# Fitting a nanobody to a helix of a DUF1659 protein

A phenylalanine stands out from one helix of the DUF1659 domain-containing protein of Bacilli. Its ring, the neighbouring helical surface and a nearby strand and loop formed the site for a 124-residue nanobody. All structures and outcomes described here were computed by building and scoring models of the interface, and none was measured.

Target sequence: MANVDFKEAVVRLTYDAGLTQDGKMIKKAKTYRNVKQTATADQLSELTGILSSFSSFPIIAAEKIETGNIQN

Starting nanobody: QVQLVESGGGLVQTGDSLRLSCAASGRTEYIHALGWFRQAPGKERELVAAISSSSDVTYYADFAKGRFTISRDNAKNMLYLRMSSLKPEDTAVYYCAASVRYYDGDRPVIENYWGQGTQVTVSS

Computed backbone of the complex, before any changes:
Amino acid sequence: MANVDFKEAVVRLTYDAGLTQDGKMIKKAKTYRNVKQTATADQLSELTGILSSFSSFPIIAAEKIETGNIQN
Amino acid sequence: QVQLVESGGGLVQTGDSLRLSCAASGRTEYIHALGWFRQAPGKERELVAAISSSSDVTYYADFAKGRFTISRDNAKNMLYLRMSSLKPEDTAVYYCAASVRYYDGDRPVIENYWGQGTQVTVSS
């Protein structure tokens, strides 16, 4: 039967890196790979807090991105 | 206030293992995260690995995955980085870091503390 098998989980932090010469926000993203499949929401929040605490730019977004292999 | 002192760096050969240590002292009860960073000449400081002070949550950079292990001993206020299968690309100054979090009234305060670094040089 078909199923979706875990492939990878990452956390992406998006930072406010200032303005362009045109006055538009520069957004920089940092992807932190190798997040455990079993990470709970609390653990992901803690991880995000840890990673953002070491950043020199303000954090404007934190995302969990999970990919799966579709198998027949 | 937290003080961090690294040790264990040195000159090693490609393929060797090395264990870095970091002793933390001072107001260590407010530490919520510990980590290792490195900086090679002409490059920006980069995160190697991080660990929660209280849980099993860890993070490893892609270059460190499978080769490096971060661990802590809260009773001794020690942070470790075991590095194996070392490559010349790992040559850098390695810094211990601690992130302290507390509340001043309703305001969250985050302060980061850094050691002075320990040199790791990997020859071919």

Residues are numbered sequentially along each chain, without an antibody numbering scheme. In the starting model, the target's Phe54 lay among the binder's Ala33, Phe37, Ala97, Ser99 and Asn112. The binder's CDR2 loop followed the helix, with Ser52 and Ser55 hydrogen-bonded to target Glu46, while framework residues Asp62 and Lys65 met target Asn34. Every substitution below was made in the binder, on the best design so far.

## The rim around target Ser53 and Phe54

The first design, H32N/S55N/S99T/I110Q, scored below the starting nanobody. The binder's Ser55 and Ser99 had hydrogen-bonded to target Glu46 and Ser53, respectively. Its Ile110 had rested against that serine, and its His32 had only grazed the helix. The model could not place the variant reliably, so the loss could not be traced to one substitution.

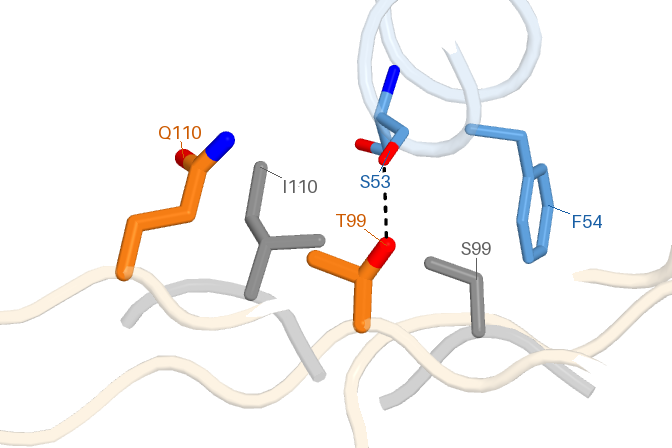
S99T and I110Q are shown near target Ser53 and Phe54, with old side chains gray, new ones orange and target residues blue. Throughout, dashed lines are the polar contacts of just the one model drawn; the description keeps to bonds found in a majority of the models.

A33L/S54D/S99N/N112L was also less likely to bind, by the model, and its position on the target was uncertain. The binder's Ala33 had fitted against target Ile50 and Phe54, where leucine may have lacked room. Aspartate at binder position 54 could have brought a negative charge near target Glu46. The other substitutions altered both of the binder's hydrogen-bonding partners for target Ser53.

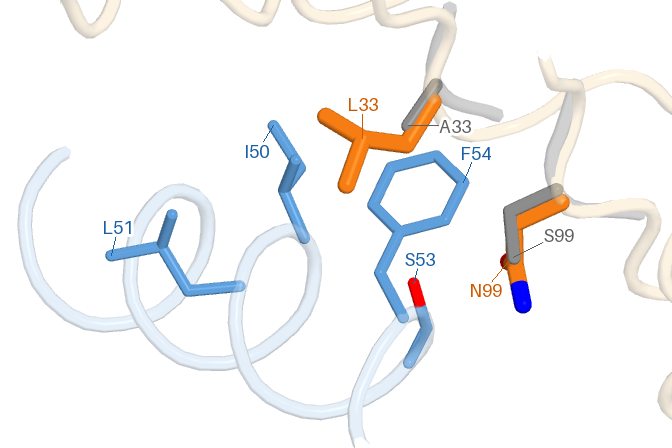
A33L and S99N are laid onto the earlier pose, beside target Ile50, Leu51, Ser53 and Phe54.

T58N/S99R was predicted to be damaging and yielded no dependable model of the complex. The binder's Thr58 had merely brushed target Leu47, whereas its Ser99 had engaged target Ser53 and Phe54. A long, charged arginine was plausibly a poor fit where a short hydroxyl side chain had served.

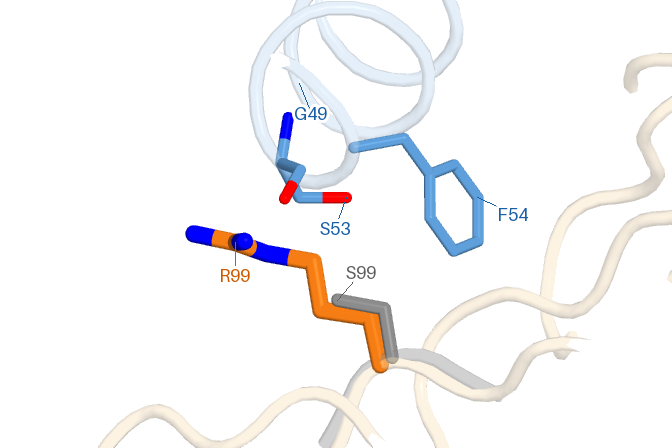
S99R is laid onto the earlier pose, near target Gly49, Ser53 and Phe54.

A33N/I110V scored below the start as well, with no reliable placement. Asparagine replaced the methyl group that had faced target Ile50 and Phe54, and a polar amide is costly to bury against such side chains. Valine shortened the binder residue that had reached target Ser53. Either change could have contributed.

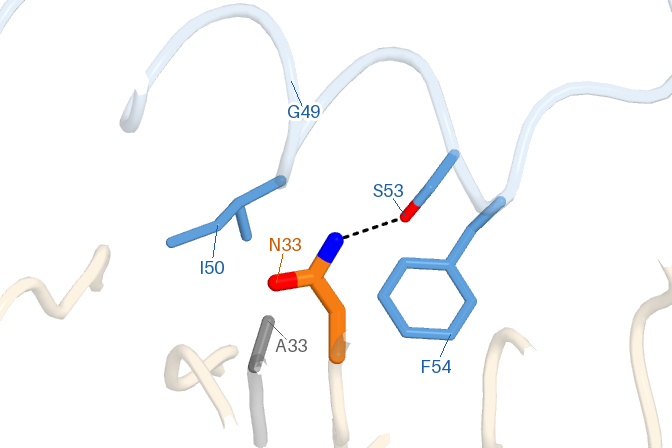
A33N is shown with target Gly49, Ile50, Ser53 and Phe54.

## CDR2 along the helix

With I51N/V57A/S99T/N112A, predicted binding fell and the model settled on no convincing arrangement. The binder's Val57 had covered target Gln43, Glu46 and Leu47, a surface that alanine would fill less well. Alanine at 112 also could not supply the side-chain hydrogen bond to the backbone of target Ser53. The binder's Ile51 had scarcely met the target, but may have supported its own loop.

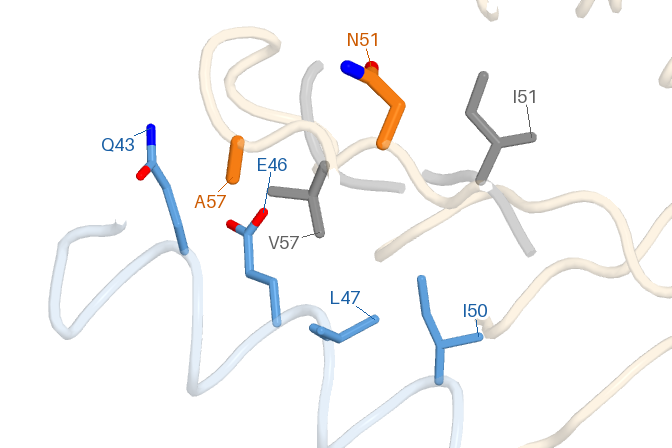
V57A and I51N are shown with target Gln43, Glu46, Leu47 and Ile50.

S55N/I110V scored below the start and could not be docked with confidence. Serine's hydroxyl had bonded to target Glu46. Asparagine can also donate a hydrogen bond, but its greater reach may not have suited the spacing. The accompanying loss of a carbon beside target Ser53 left the cause unresolved.

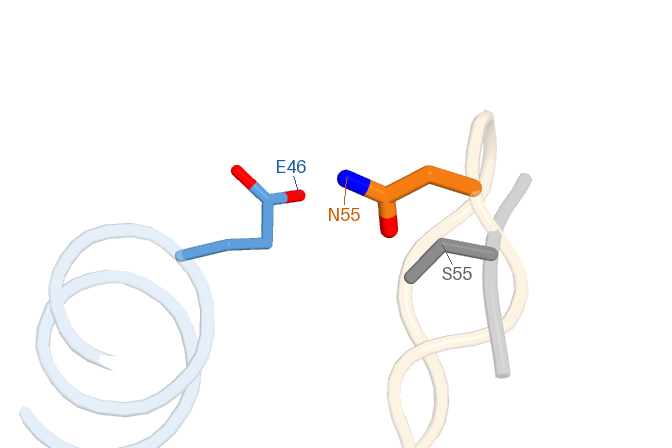
S55N is shown beside target Glu46.

The model judged Y59F/A97M/I110V/N112S less likely to bind and left its orientation in doubt. Phenylalanine retained the ring that had lain against target Tyr32 and Leu51, but lacked the hydroxyl. Methionine added bulk where the binder's Ala97 had touched target Phe54, while positions 110 and 112 both became shorter. The starting nanobody remained the best design so far.

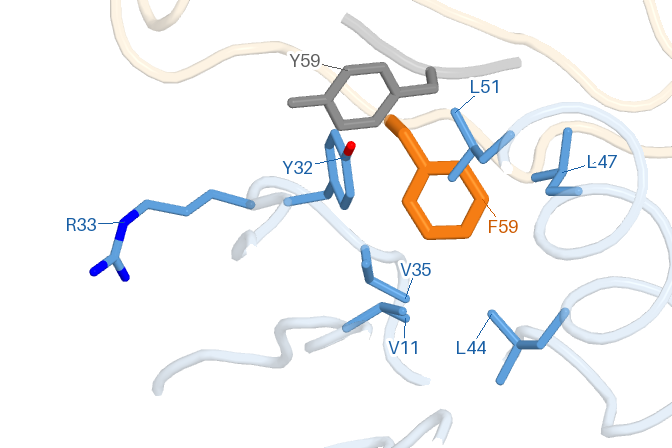
Y59F is shown among target residues including Tyr32, Arg33, Leu47 and Leu51.

## CDR1 and the middle of the helix

H32Y/S99T scored above the start and became the best design so far. Where histidine had only skimmed the helix, the binder's new Tyr32 lay against target Gly49 and Ile50. Glycine has no side chain, so it leaves a flat patch that can suit a ring. The binder's Thr99 kept the hydrogen bond to target Ser53 and nestled against it, though it drew away from Phe54, and its Val57 now reached target Ile50. S99T had also appeared in unsuccessful designs, which suggested a role for the tyrosine without isolating it.

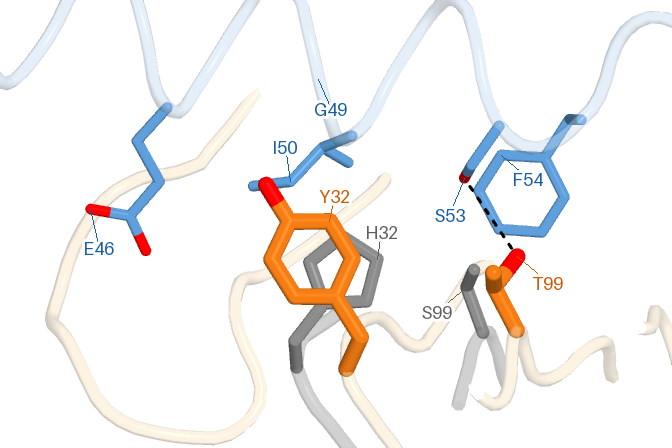
H32Y and S99T are shown with target Glu46, Gly49, Ile50, Ser53 and Phe54.

Y32I/R101Y was predicted to be damaging. Isoleucine made no lasting contact where the binder's tyrosine had covered target Gly49 and Ile50. At binder position 101, arginine had been at the fringe of Gly49, and tyrosine did not engage the target. Hydrophobic character alone seemed insufficient at 32, where a ring's reach and flatness probably mattered.

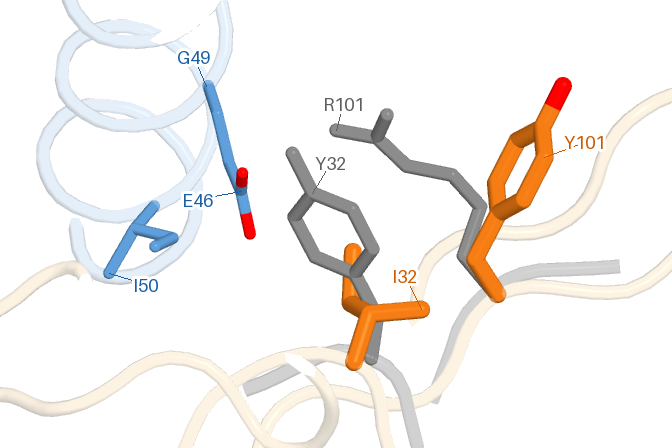
Y32I and R101Y are shown near target Glu46, Gly49 and Ile50.

S52K/A98L was predicted to be tolerated, scoring about level with the best design so far, and was not kept. Lysine exchanged serine's hydrogen bond for a salt bridge with target Glu46 and laid its chain along target Ile50. Leucine, like the alanine before it, hardly touched target Phe54. Gains elsewhere may have been offset as the binder's Val57 left target Gln43 and Leu47 and its Tyr32 shifted from target Ile50 to Ser53.

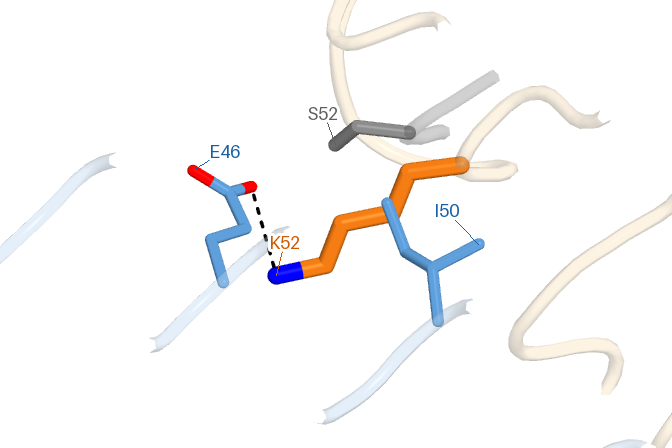
S52K is shown with target Glu46 and Ile50.

## The hydrophobic face of the helix

G35S/I51R/S52F/Y59K scored far below the best design so far, and no trustworthy complex emerged. Phenylalanine at 52 could not hydrogen-bond to target Glu46, and lysine at 59 removed the ring facing target Tyr32 and Leu51. The binder's Gly35 and Ile51 had made only marginal contact, but larger or charged replacements may have disturbed their surroundings.

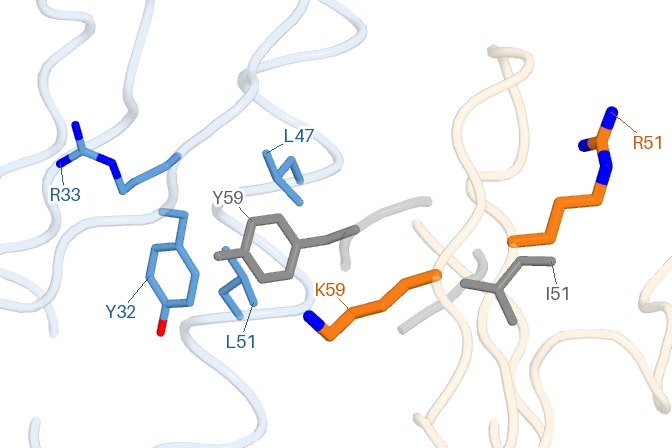
Y59K and I51R are shown with target Tyr32, Arg33, Leu47 and Leu51.

V57I/N112L was predicted to be advantageous and was carried forward. Like valine, isoleucine covered target Gln43, Glu46 and Leu47, although the contact with Ile50 lapsed. Leucine gave up asparagine's hydrogen bond to the backbone of target Ser53 and instead leaned on Phe54, a good chemical match for a nonpolar side chain. The binder's Tyr32 also reached target Ser53, and its Tyr59 bonded to the backbone of target Arg33. N112L had appeared in an unsuccessful design earlier, so its companions evidently mattered.

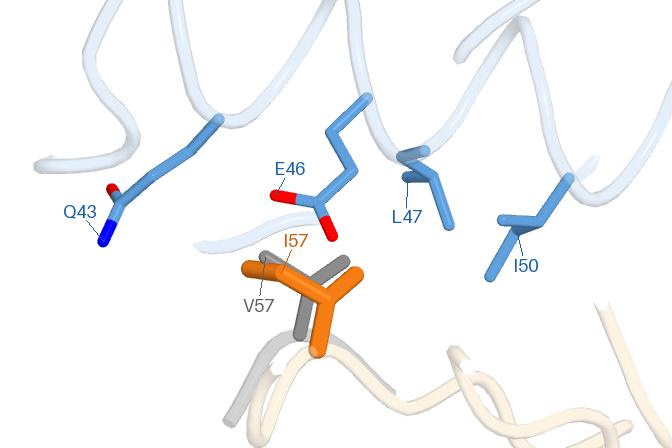
V57I is shown with target Gln43, Glu46, Leu47 and Ile50.

Y32R/L112F was much less likely to bind, by the model, which found no reliable way to seat it. Arginine put a flexible, charged chain in place of the ring spanning target Gly49, Ile50 and Ser53. Phenylalanine was bulkier and stiffer than the leucine beside target Phe54. Both changes could have spoiled the fit.

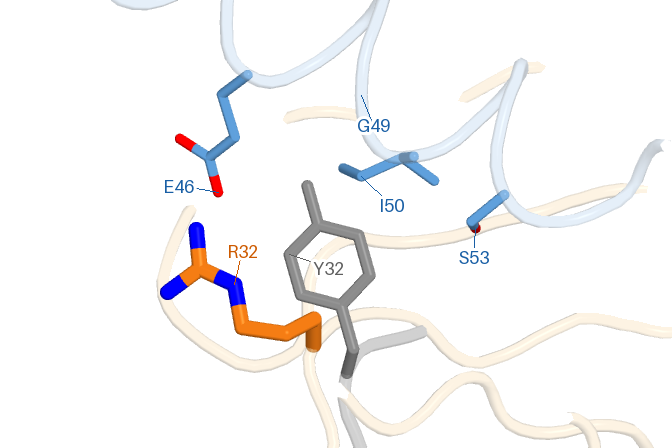
Y32R is shown near target Glu46, Gly49, Ile50 and Ser53.

G35D/A98Q also scored far below the best design so far. Aspartate pressed against target Phe54, which glycine had barely approached, while position 98 stayed clear of the target. The binder's framework Leu47 gained contact with Phe54, but its Ala33 lost it. The binder's Tyr32 left target Ser53, and its Tyr59 lost the backbone bond to target Arg33. A charged group had probably intruded into space that the phenylalanine needed.

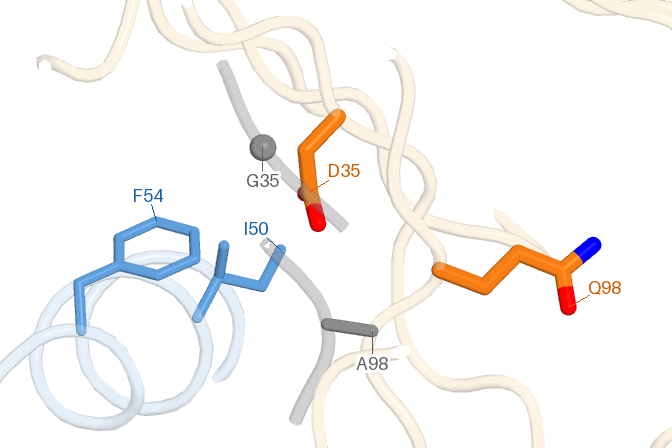
G35D and A98Q are shown with target Ile50 and Phe54.

## Position 59 and the target's strand and loop

E29D/S53W/Y59W/P108T scored above the best design so far and replaced it. Binder positions 29, 53 and 108 made no persistent target contact before or after. Tryptophan at 59 kept tyrosine's contacts with target Tyr32, Leu47 and Leu51 and the hydrogen bond to the Arg33 backbone. The binder's Asp62 gained a salt bridge with that arginine. The broader ring may have filled this hydrophobic corner better, though indirect effects of the other substitutions could not be excluded.

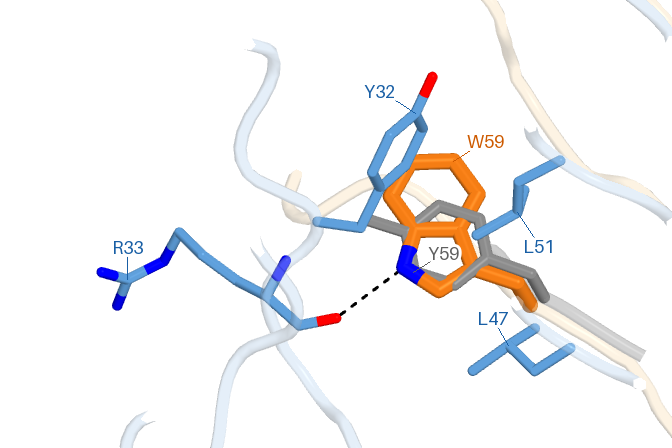
Y59W is shown with target Tyr32, Arg33, Leu47 and Leu51.

G35I/W59Y was predicted to be severely damaging. The restored tyrosine had the same partners as tryptophan and had served in earlier designs, so suspicion fell mainly on isoleucine. It met target Phe54, as did the binder's Leu47, but the binder's Ala33 and Ala97 both lost that ring. Even a nonpolar side chain at 35 appeared to displace the phenylalanine.

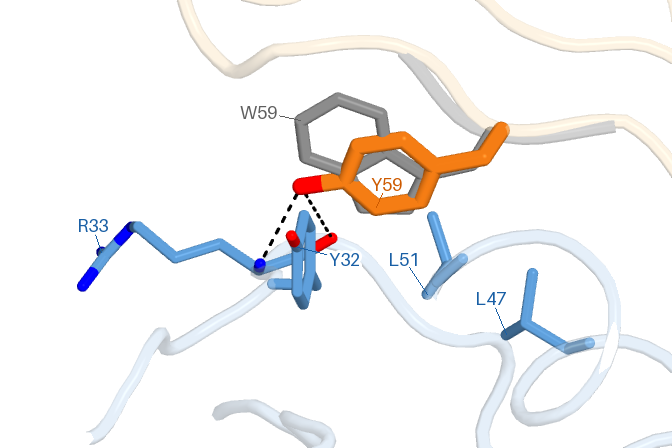
W59Y is shown with target Tyr32, Arg33, Leu47 and Leu51.

Predicted binding dropped sharply with S52N/T58R/A97T/L112F. Asparagine preserved the hydrogen bond to target Glu46 and the contact with Ile50, and arginine remained peripheral to target Leu47. Phenylalanine still touched target Phe54, while threonine at 97 met it less closely than alanine had. These modest contact changes did not explain so large a loss.

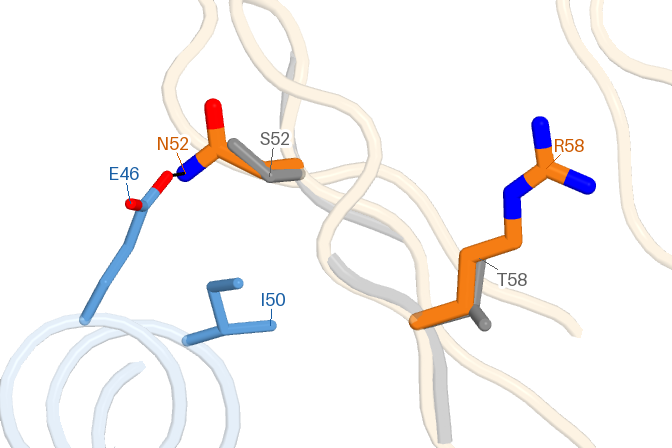
S52N and T58R are shown with target Glu46 and Ile50.

I51A/W59E scored below the best design so far. Alanine, like isoleucine, only grazed target Ile50. Glutamate still reached target Tyr32, Leu47 and Leu51, but lost the bond to the Arg33 backbone and probably suited these hydrophobic neighbours poorly. The binder's Asp62 also lost its hydrogen bond to target Asn34. A new bond from the binder's Tyr32 to the backbone of target Ile50 did not compensate.

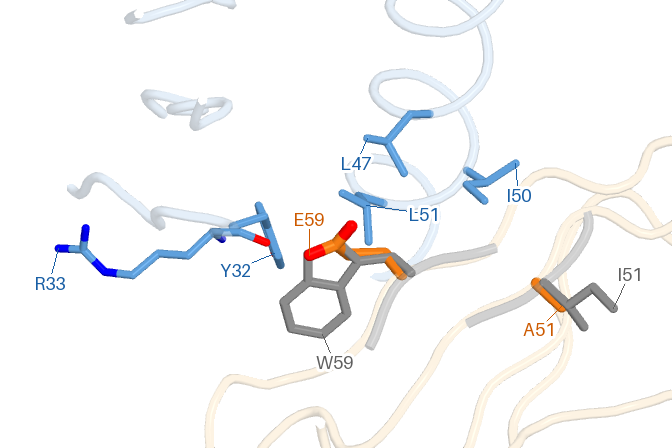
W59E and I51A are shown with target Tyr32, Arg33, Leu47, Ile50 and Leu51.

A50I/W59K was far less likely to bind, by the model. Isoleucine at binder position 50 contacted target Ile50, Leu51 and Phe54, where alanine had made little contact, and the binder's Ser52 lost touch with target Ile50. Lysine bonded to the backbone of target Arg33 and Asn34 but no longer covered Leu51. The added interactions may have been outweighed by crowding at 50 and the loss of the ring at 59.

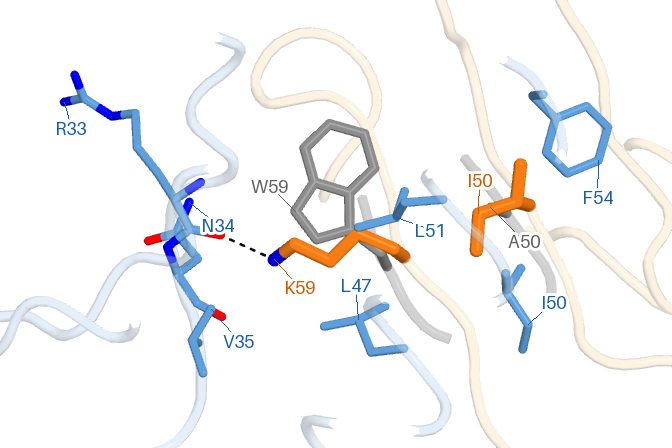
W59K and A50I are shown among target residues including Arg33, Asn34, Leu47, Ile50, Leu51 and Phe54.

## What the target wants from a binder

The best design overall carried E29D/H32Y/S53W/V57I/Y59W/S99T/P108T/N112L. It scored far above the starting nanobody, and its interface was predicted with confidence.

Final nanobody: QVQLVESGGGLVQTGDSLRLSCAASGRTDYIYALGWFRQAPGKERELVAAISWSSDITWYADFAKGRFTISRDNAKNMLYLRMSSLKPEDTAVYYCAATVRYYDGDRTVIELYWGQGTQVTVSS

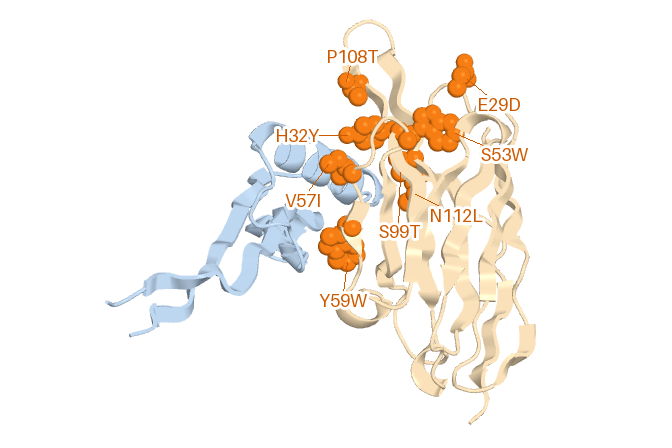
The final complex is shown with the target pale blue, the binder pale orange and the side chains that differ from the start as orange spheres.

The predictions favor a roomy, largely nonpolar pocket for target Phe54, lined by the binder's Ala33, Phe37, Ala97, Thr99 and Leu112, with Gly35 leaving space. Along the helix, they favor a tyrosine at binder position 32 over target Gly49 and Ile50, and a branched hydrophobic residue at 57 against target Leu47. Target Ser53 suits a small hydroxyl side chain at 99, with Ile110 alongside. Target Glu46 suits hydrogen-bond donors, here serines at binder positions 52 and 55, although a design with lysine at 52 was tolerated.

At the other edge, the models favor a large aromatic residue at binder position 59 that covers target Tyr32, Leu47 and Leu51 and bonds to the Arg33 backbone. The binder's Asp62 pairs with target Arg33 and Asn34, supported by Lys65 and the backbone of Tyr60.

Because substitutions were always tested in groups, these preferences remain inferences. The predictions argue against any side chain at binder position 35, added bulk at 33, 50 or 97, phenylalanine at 112, loss of the ring at 32, and a charge at 59. Above all, they favor leaving room for the target's phenylalanine, even when filling that space would add contacts.